Designing an antibody against a bacterial ferredoxin domain

The target is a (2Fe-2S) ferredoxin domain-containing protein from a Hydrogenedentes bacterium, and the sequence used may be only one domain of it.

Target sequence: MLKEFAPYKRLVLVCTNVKNDETKPCCGRKDGEAIFTNIREEIRSKNLSDVVRVSKTGCLGKCVNGPNIIVYPDGIWYSEVRLEDIKDIIGDITLGFEER

The binder is an antibody Fv, with heavy and light chains each numbered sequentially as shown.

Starting design: VH: EVQLVESGGGLIQPGGSLRLSCVVSGFTVSRHIMSWIRQAPGKGLEWVSVITQIGSTEYADSVKGRFTISRDSSQNTLYLQMNSLRAEDTAVYYCARARVVPGAWGQGTLVTVSS VL: DIQMTQSPSPLSASVGDRVTITCQASQDIRGRLNWYQQKPGKAPKLLIHDAKFFQAGVPSRFSGSGSGTDFTFTISSLQPEDIATYYCQQMKSISLTFGGGTKVEIK

This is the structural model for those sequences.
């Protein structure tokens, strides 16, 4: 086993979990996939994939408040995320990566 | 405001021991990767040691077995215990917070090892 | 440990010259490379992190590029206040090694 620092500087985990039981809250009621795709493509279009990793995740344990996103190492949690919130999230997760 | 302040440097004979302290403010020492870097007079920067958030440590080969990095979360302080000091350990020692934006360094503390 | 080889050392240039400093890693570090400026008697100052991203307040004449093993730091038009020693540091491995430094002087 090799022990190294993480290969990227910021990890963005987007809950896309979908539950078959309709009586239970679900983070990934289709908006989770759209949110993930939009964030990932914005990071790619800004050429930031080397430093910001955007990945899907299963349930983060707070599905009542979904869709949820967590950002490490910053420790920021977003809940009840809508598509219109994405540009604000992009602003947050790209902070500190200014090129010239 | 992030600040890092080193102390504990001074003049010591070969074979002696010193403990350096780095008091930090503006962040919690145990939640960040912290390192010690040194610079011998007229020479370049040399990485000395690192401690990770989970307490894993690593050392430069030149100090391994003689130096110990540690921290005290209640005092928000990083330490470097330096034993069996040698003349080649003479340097300004900096503490730094690593792999973050913005990066942060202290102003350094001088250690002189001389008979 | 990852060895970092920096060149040239030293470097003399005139005000207004384009200055280029290179840093080569002994193994792939992706973009995990920082550039520091150190003026005499001062602590080092981070200018560029992760090969190409800037700390706030860094003048636009400074730039960084590279990935993998070969990295470049450029001052597009050297100013008198840029007299300093410049260091690269890899941030990929837990042993956070530095290059040997490049002292930039005005001729």
């Amino acid at each position: 086993m090799l022990k190294e620092f993480a290969p990227y500087k910021r990890l963005v985990l987007v809950c896309t979990n979908v539950k078959n039981d309709e009586t239970k809250p679900c983070c990934g009621r289709k908006d989770g996939e759209a949110i993930f795709t939009n964030i990932r493509e914005e990071i790619r279009s800004k050429n930031l994939s080397d430093v910001v990793r955007v990945s899907k995740t299963g349930c983060l344990g707070k599905c009542v408040n979904g869709p949820n996103i967590i950002v490490y190492p910053d420790g920021i949690w977003y809940s009840e995320v809508r598509l219109e919130d994405i540009k604000d999230i992009i602003g947050d997760i790209t902070l500190g990566f200014e090129e010239r | 405001e992030v600040q890092l302040v080193e102390s504990g440097g001074g003049l010591i004979q070969p074979g002696g021991s010193l403990r350096l302290s780095c008091v930090v403010s503006g962040f919690t020492v145990s939640r960040h990767i912290m390192s010690w870097i040194r610079q011998a007079p007229g020479k370049g920067l040399e990485w000395v040691s690192v401690i990770t958030q989970i307490g894993s440590t690593e050392y430069a080969d030149s100090v391994k077995g003689r130096f110990t990095i540690s921290r005290d979360s209640s005092q928000n302080t990083l330490y470097l215990q330096m034993n069996s000091l040698r003349a080649e350990d003479t340097a300004v020692y900096y503490c730094a917070r690593a792999r973050v934006v913005p990066g942060a360094w202290g102003q350094g503390t001088l250690v002189t090892v001389s008979s | 440990d990852i060895q970092m080889t920096q060149s040239p050392s030293p470097l003399s240039a005139s005000v207004g010259d384009r200055v280029t400093i290179t840093c080569q890693a002994s193994q792939d570090i992706r973009g995990r490379l920082n550039w520091y400026q150190q003026k005499p008697g001062k602590a080092p100052k981070l200018l560029i992190h992760d090969a190409k991203f800037f700390q706030a307040g860094v003048p636009s004449r400074f730039s960084g590029s590279g990935s993998g093993t070969d990295f470049t730091f450029t001052i597009s038009s050297l100013q008198p206040e840029d007299i300093a020693t410049y260091y690269c540091q890899q941030m990929k491995s837990i042993s956070l090694t530095f290059g040997g430094g490049t002292k930039v002087e005005i001729k």

The site is made of target loops in three stretches: K3 to K9, N47 to V51, and G96 to R100. They mix charged side chains with nonpolar ones such as F5, V51 and F97. All structures are models, and the effects on binding are computed estimates that no experiment has checked. Each candidate is made from, and compared with, the current lead, which at first is the starting design.

Problem: What happens when the light chain changes R to F at position 30, F to L at 53 and F to V at 54?

Solution: The candidate is a far poorer predicted binder and is dropped. In the lead, light R30 hydrogen-bonds to the target backbone and pairs with target D50. Light F53 lies against target L48, V51 and F97 to E99, and light F54 against E99 and R100. The candidate cannot be placed reliably, but shrinking both rings while removing a charge plausibly costs too much.

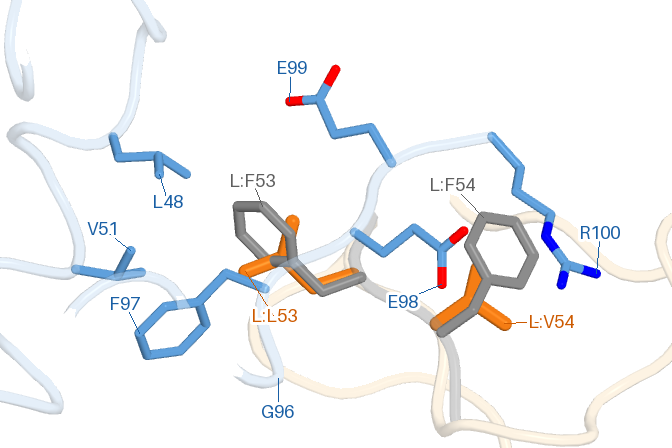
Light F to L at 53 and F to V at 54 with target L48, V51 and G96 to R100, with old side chains gray, new ones orange and target residues blue. Each close-up shows one of several predicted models, with close polar atoms joined by dashes; the text follows the consensus of the predictions, so the two can differ.

Problem: How does the design respond to heavy S to D at position 56, heavy V to T at 100 and light K to R at 52?

Solution: This is a better predicted binder and becomes the current lead. Heavy S56, in CDR-H2, only grazes target K3, whereas aspartate forms a salt bridge with it. In CDR-L2, light R52 keeps the lysine's bridge to target E99 and adds one to D50, plus a hydrogen bond to the N47 backbone. Arginine's broad charged tip suits several partners at once. Light R30 and R32 lose their bridges to target D50, and heavy position 100 stays out of steady contact. Either new pairing could underlie the gain.

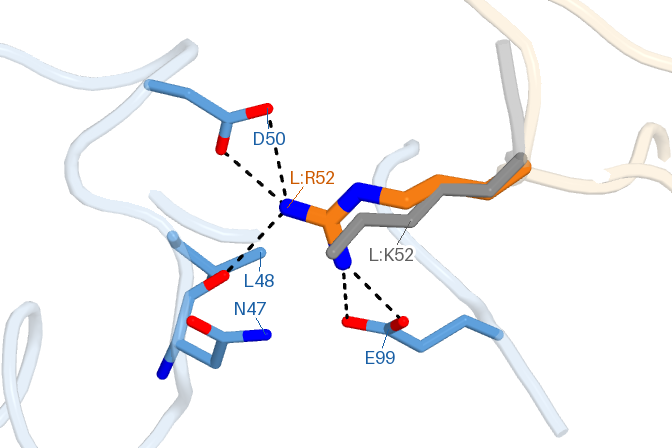
Light K to R at 52 with target N47, L48, D50 and E99.

Problem: Does heavy R to S at position 31 make a difference?

Solution: Predicted binding is about the same, so the lead stands. Neither residue at this CDR-H1 position touches the target steadily.

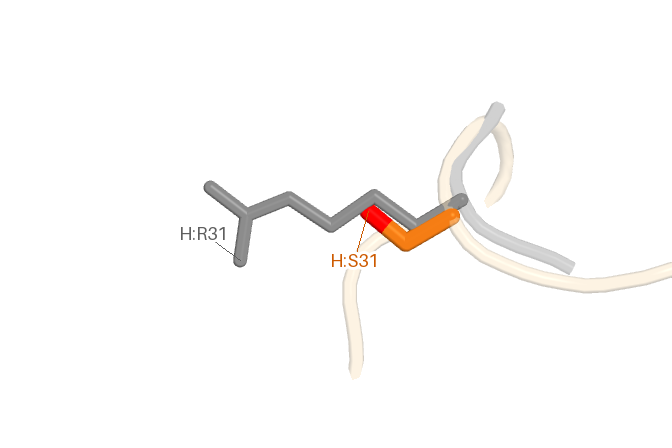
Heavy R to S at 31, with no target residue near enough to draw.

Problem: What about heavy P to D at position 102, in CDR-H3?

Solution: The candidate is a comparable predicted binder and is not kept. Like the proline, the aspartate finds no lasting partner on the target.

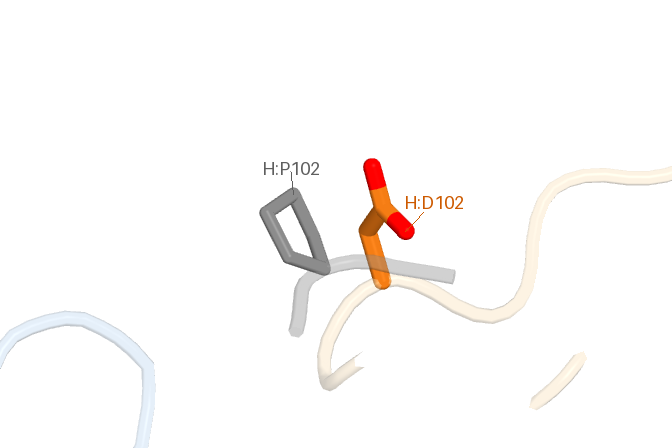
Heavy P to D at 102, with no target residue within drawing range.

Problem: What follows from heavy D to N at position 56, R to N at 99 and T to V at 100, together with light R to K at 52?

Solution: The result is a much poorer predicted binder, and the lead is unchanged. No trustworthy pose emerges. Neutral asparagine cannot keep heavy D56's salt bridge to target K3, and lysine may give up light R52's extra partners. Heavy R99, which rests on target F5 and bonds to the A6 backbone, is also shortened. The blame cannot be divided.

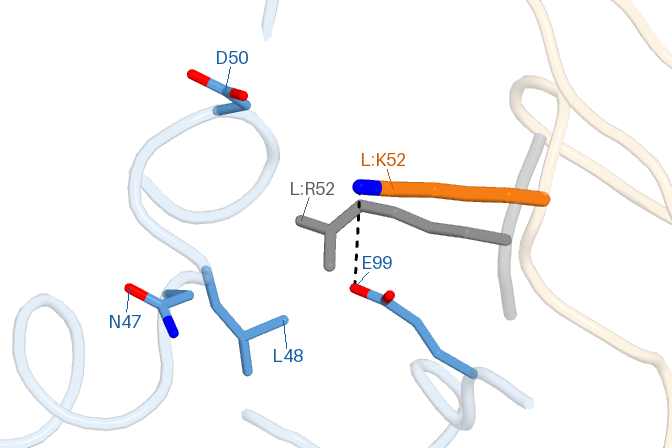
Light R to K at 52 with target N47, L48, D50 and E99.

Problem: What does light I to Y at position 94, in CDR-L3, do?

Solution: It gives a better predicted binder, which takes over as the current lead. In the preceding lead, isoleucine packs on target F5, while tyrosine covers both F5 and E4. Heavy D56 also settles against target K3. The gain belongs to this one mutation, probably because a broad ring covers more of the loop.

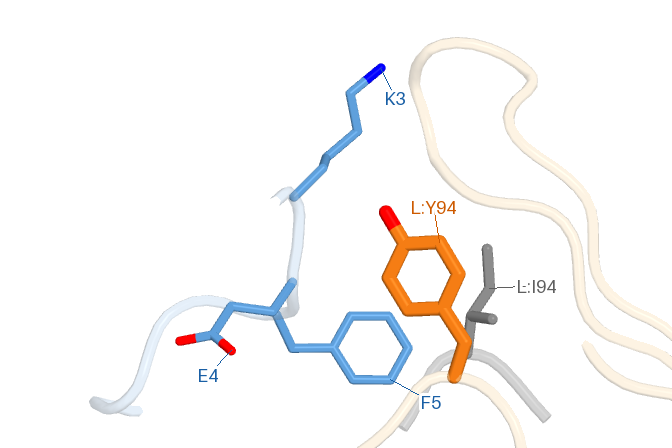
Light I to Y at 94 with target K3, E4 and F5.

Problem: How do heavy R to Q at position 99, light M to E at 91 and light Y to L at 94 fare together?

Solution: They make a poorer predicted binder, which is set aside. Light M91 hardly reaches target F5, while glutamate bridges to K9. Heavy Q99 stays on target F5 but loses the arginine's backbone bonds to A6 and K9, and light L94 touches K3, E4 and F5. The lost bonds or the lost ring may outweigh the new bridge.

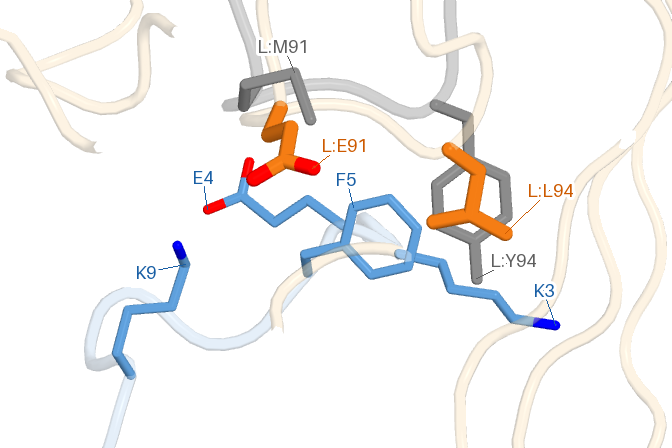
Light Y to L at 94 and M to E at 91 with target K3, E4, F5 and K9.

Problem: What is the effect of heavy T to P at position 52?

Solution: A poorer predicted binder results, and the threonine stays. Its faint contact with target F5 disappears, as do heavy D56's packing on K3 and light R32's bond to the target D50 backbone. Proline restricts the backbone and may reshape CDR-H2, which carries heavy D56.

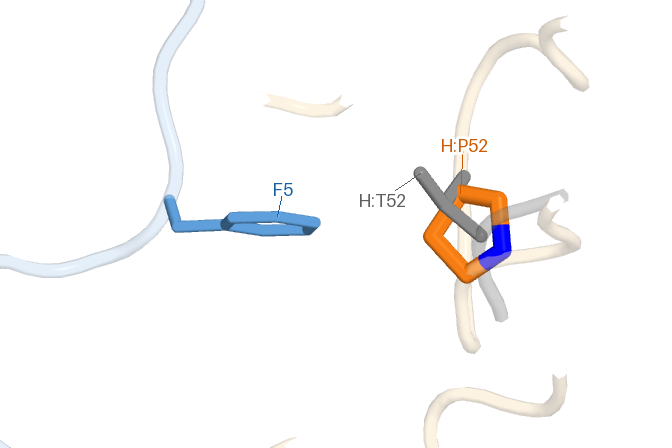
Heavy T to P at 52 with target F5.

Problem: What if heavy R to Q at position 99 and light M to E at 91 come with light G to V at 31 and R to Q at 32?

Solution: This candidate is a better predicted binder, and all four mutations enter the current lead. Again light E91 bridges to target K9 and heavy Q99 rests on F5. In CDR-L1, light V31 packs on target D50, where glycine has no steady contact. Light Q32 bonds to the target A6 backbone, replacing the arginine's bonds to P7 and D50. Removing two arginines and adding an acid may suit the positive K9. The earlier candidate with heavy Q99 and light E91 lacks the CDR-L1 mutations and light Y94, so either difference could explain the reversal.

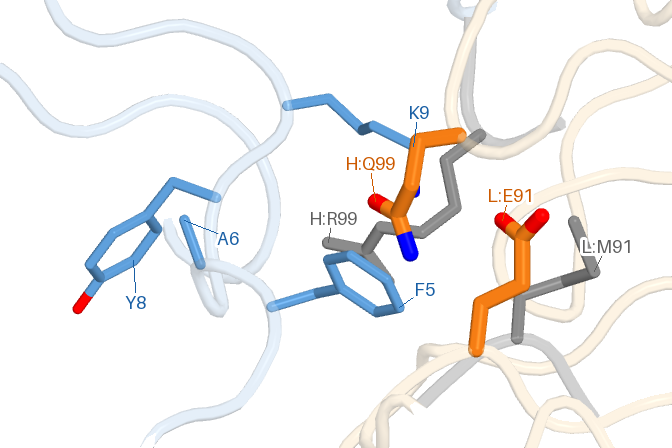
Heavy R to Q at 99 and light M to E at 91 with target F5, A6, Y8 and K9.

Problem: Where do light V to I at position 31, R to S at 52, F to M at 54 and K to R at 92 take the design?

Solution: It is a far poorer predicted binder, so the lead holds. Light S52 bonds to target R100 but gives up N47, D50 and E99. Light M54 shifts its backbone bond from target E98 to E99, light F53 slips off both, and light I31 only brushes target D50 and V51. Light R92 gains a bridge to target E4. Losing the arginine's network at 52 is a likely cause, though it is not isolated.

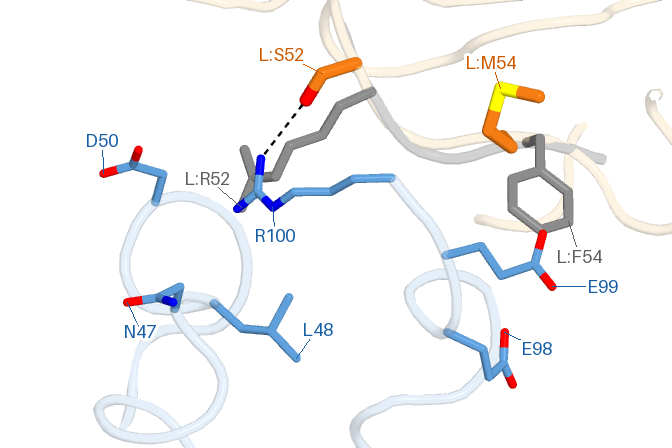
Light R to S at 52 and F to M at 54 with target N47, L48, D50 and E98 to R100.

Problem: How does light D to F at position 50 turn out?

Solution: The candidate is a poorer predicted binder and is discarded. The aspartate packs on target K9 and V51 and pairs with K9's charge. Phenylalanine extends the packing to target P7 and Y8, but K9 loses its bridges to both light D50 and light E91. Extra surface apparently cannot make up for an unpaired lysine.

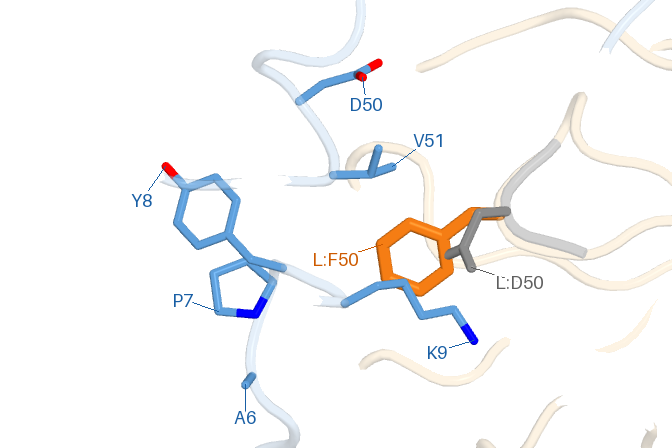
Light D to F at 50 with target A6 to K9, D50 and V51.

Problem: What comes of heavy H to N at position 32, heavy I to V at 33 and light R to N at 30?

Solution: Predicted binding changes little, and the lead remains. Heavy position 32 has no steady contact either way, and heavy V33 still packs on target F5. Light N30 loses the bridge to target E4 and most contact with P7, which light Q32 picks up. Light E91's bridge to target K9 also goes, suggesting that neither bridge is essential here.

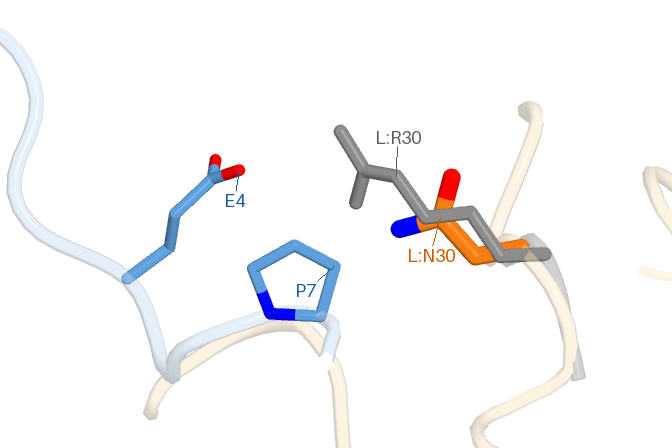
Light R to N at 30 with target E4 and P7.

Problem: What do light Q to K at position 32, R to H at 52, F to N at 53 and Y to L at 94 produce?

Solution: They yield a much poorer predicted binder, which is not kept. With no dependable pose, the reasons are inferences. Histidine is shorter than light R52 and mostly neutral, so it is a weak partner for target D50 and E99. Asparagine puts a small polar group where light F53 covers target L48, V51 and F97. The mutations at 32 and 94 may also disturb contacts with target K3 to A6.

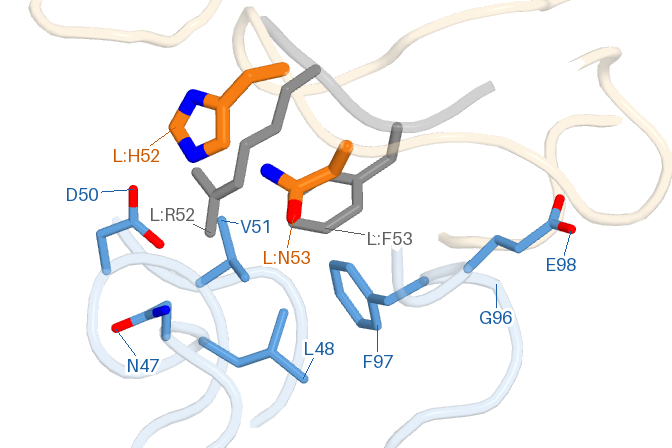
Light F to N at 53 and R to H at 52 with target N47, L48, D50, V51 and G96 to E98.

Problem: How does the design handle heavy V to E at position 50 with light S to Y at 93 and L to Y at 96?

Solution: This is a far poorer predicted binder, and the lead is retained. Before and after, heavy 50 and light 93 skim target F5 and light 96 packs on it. Only light K92's packing on target E4 is lost, so the contacts do not explain the drop. Crowding, or a charge beside the nonpolar F5, is possible.

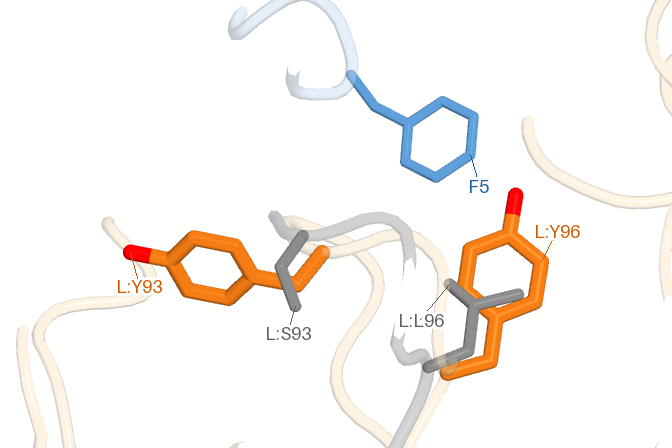
Light L to Y at 96 and S to Y at 93 with target F5.

Problem: What results from heavy V to P at position 101, light R to N at 30 and light Y to L at 94?

Solution: The candidate is a similar predicted binder, leaving the lead in place. Heavy 101 has no steady contact with either side chain. Light N30 again gives up target E4 while light Q32 takes on P7. Light L94 keeps target E4 and F5 but loses K3, so leucine seems tolerable in this combination.

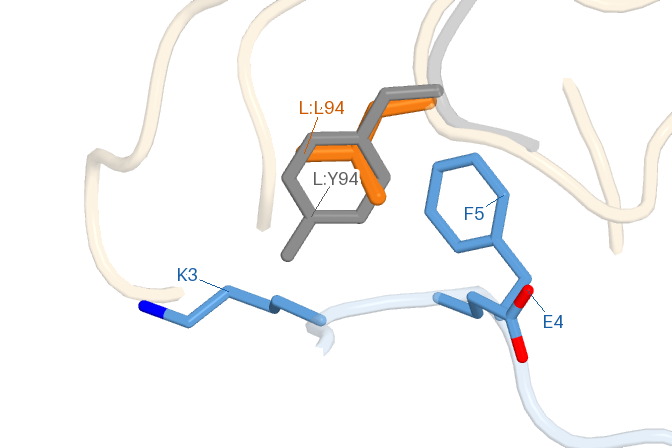
Light Y to L at 94 with target K3, E4 and F5.

The best design overall is the current lead, carrying heavy D56, Q99 and T100 and light V31, Q32, R52, E91 and Y94. It is a far better predicted binder than the start, although its modeled interface is only moderately confident.

Final design: VH: EVQLVESGGGLIQPGGSLRLSCVVSGFTVSRHIMSWIRQAPGKGLEWVSVITQIGDTEYADSVKGRFTISRDSSQNTLYLQMNSLRAEDTAVYYCARAQTVPGAWGQGTLVTVSS VL: DIQMTQSPSPLSASVGDRVTITCQASQDIRVQLNWYQQKPGKAPKLLIHDARFFQAGVPSRFSGSGSGTDFTFTISSLQPEDIATYYCQQEKSYSLTFGGGTKVEIK

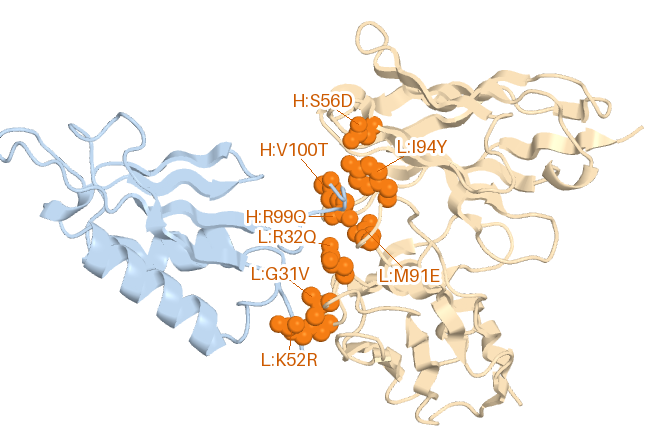
The whole final complex, with the target pale blue, the binder pale orange and side chains that differ from the start as orange spheres.

The predictions favor an interface carried mostly by the light chain, with charges matched locally. That means acids at heavy 56 for target K3 and at light 50 for K9, with light E91 as a more dispensable second partner, and arginine at light 52 for target D50 and E99. They favor rings at light 53 and 54 over the target's L48, V51 and F97 to R100, although these are only changed in groups. Around target F5, they favor tyrosine at light 94, modest nonpolar side chains at heavy 33 and light 96, and glutamine at heavy 99 in company with light V31 and Q32.

They disfavor phenylalanine at light 50, proline at heavy 52, combinations that replace light R52 or F53, and added bulk and charge together around target F5. Mutations at heavy 31 and 102, away from the target, bring no predicted gain.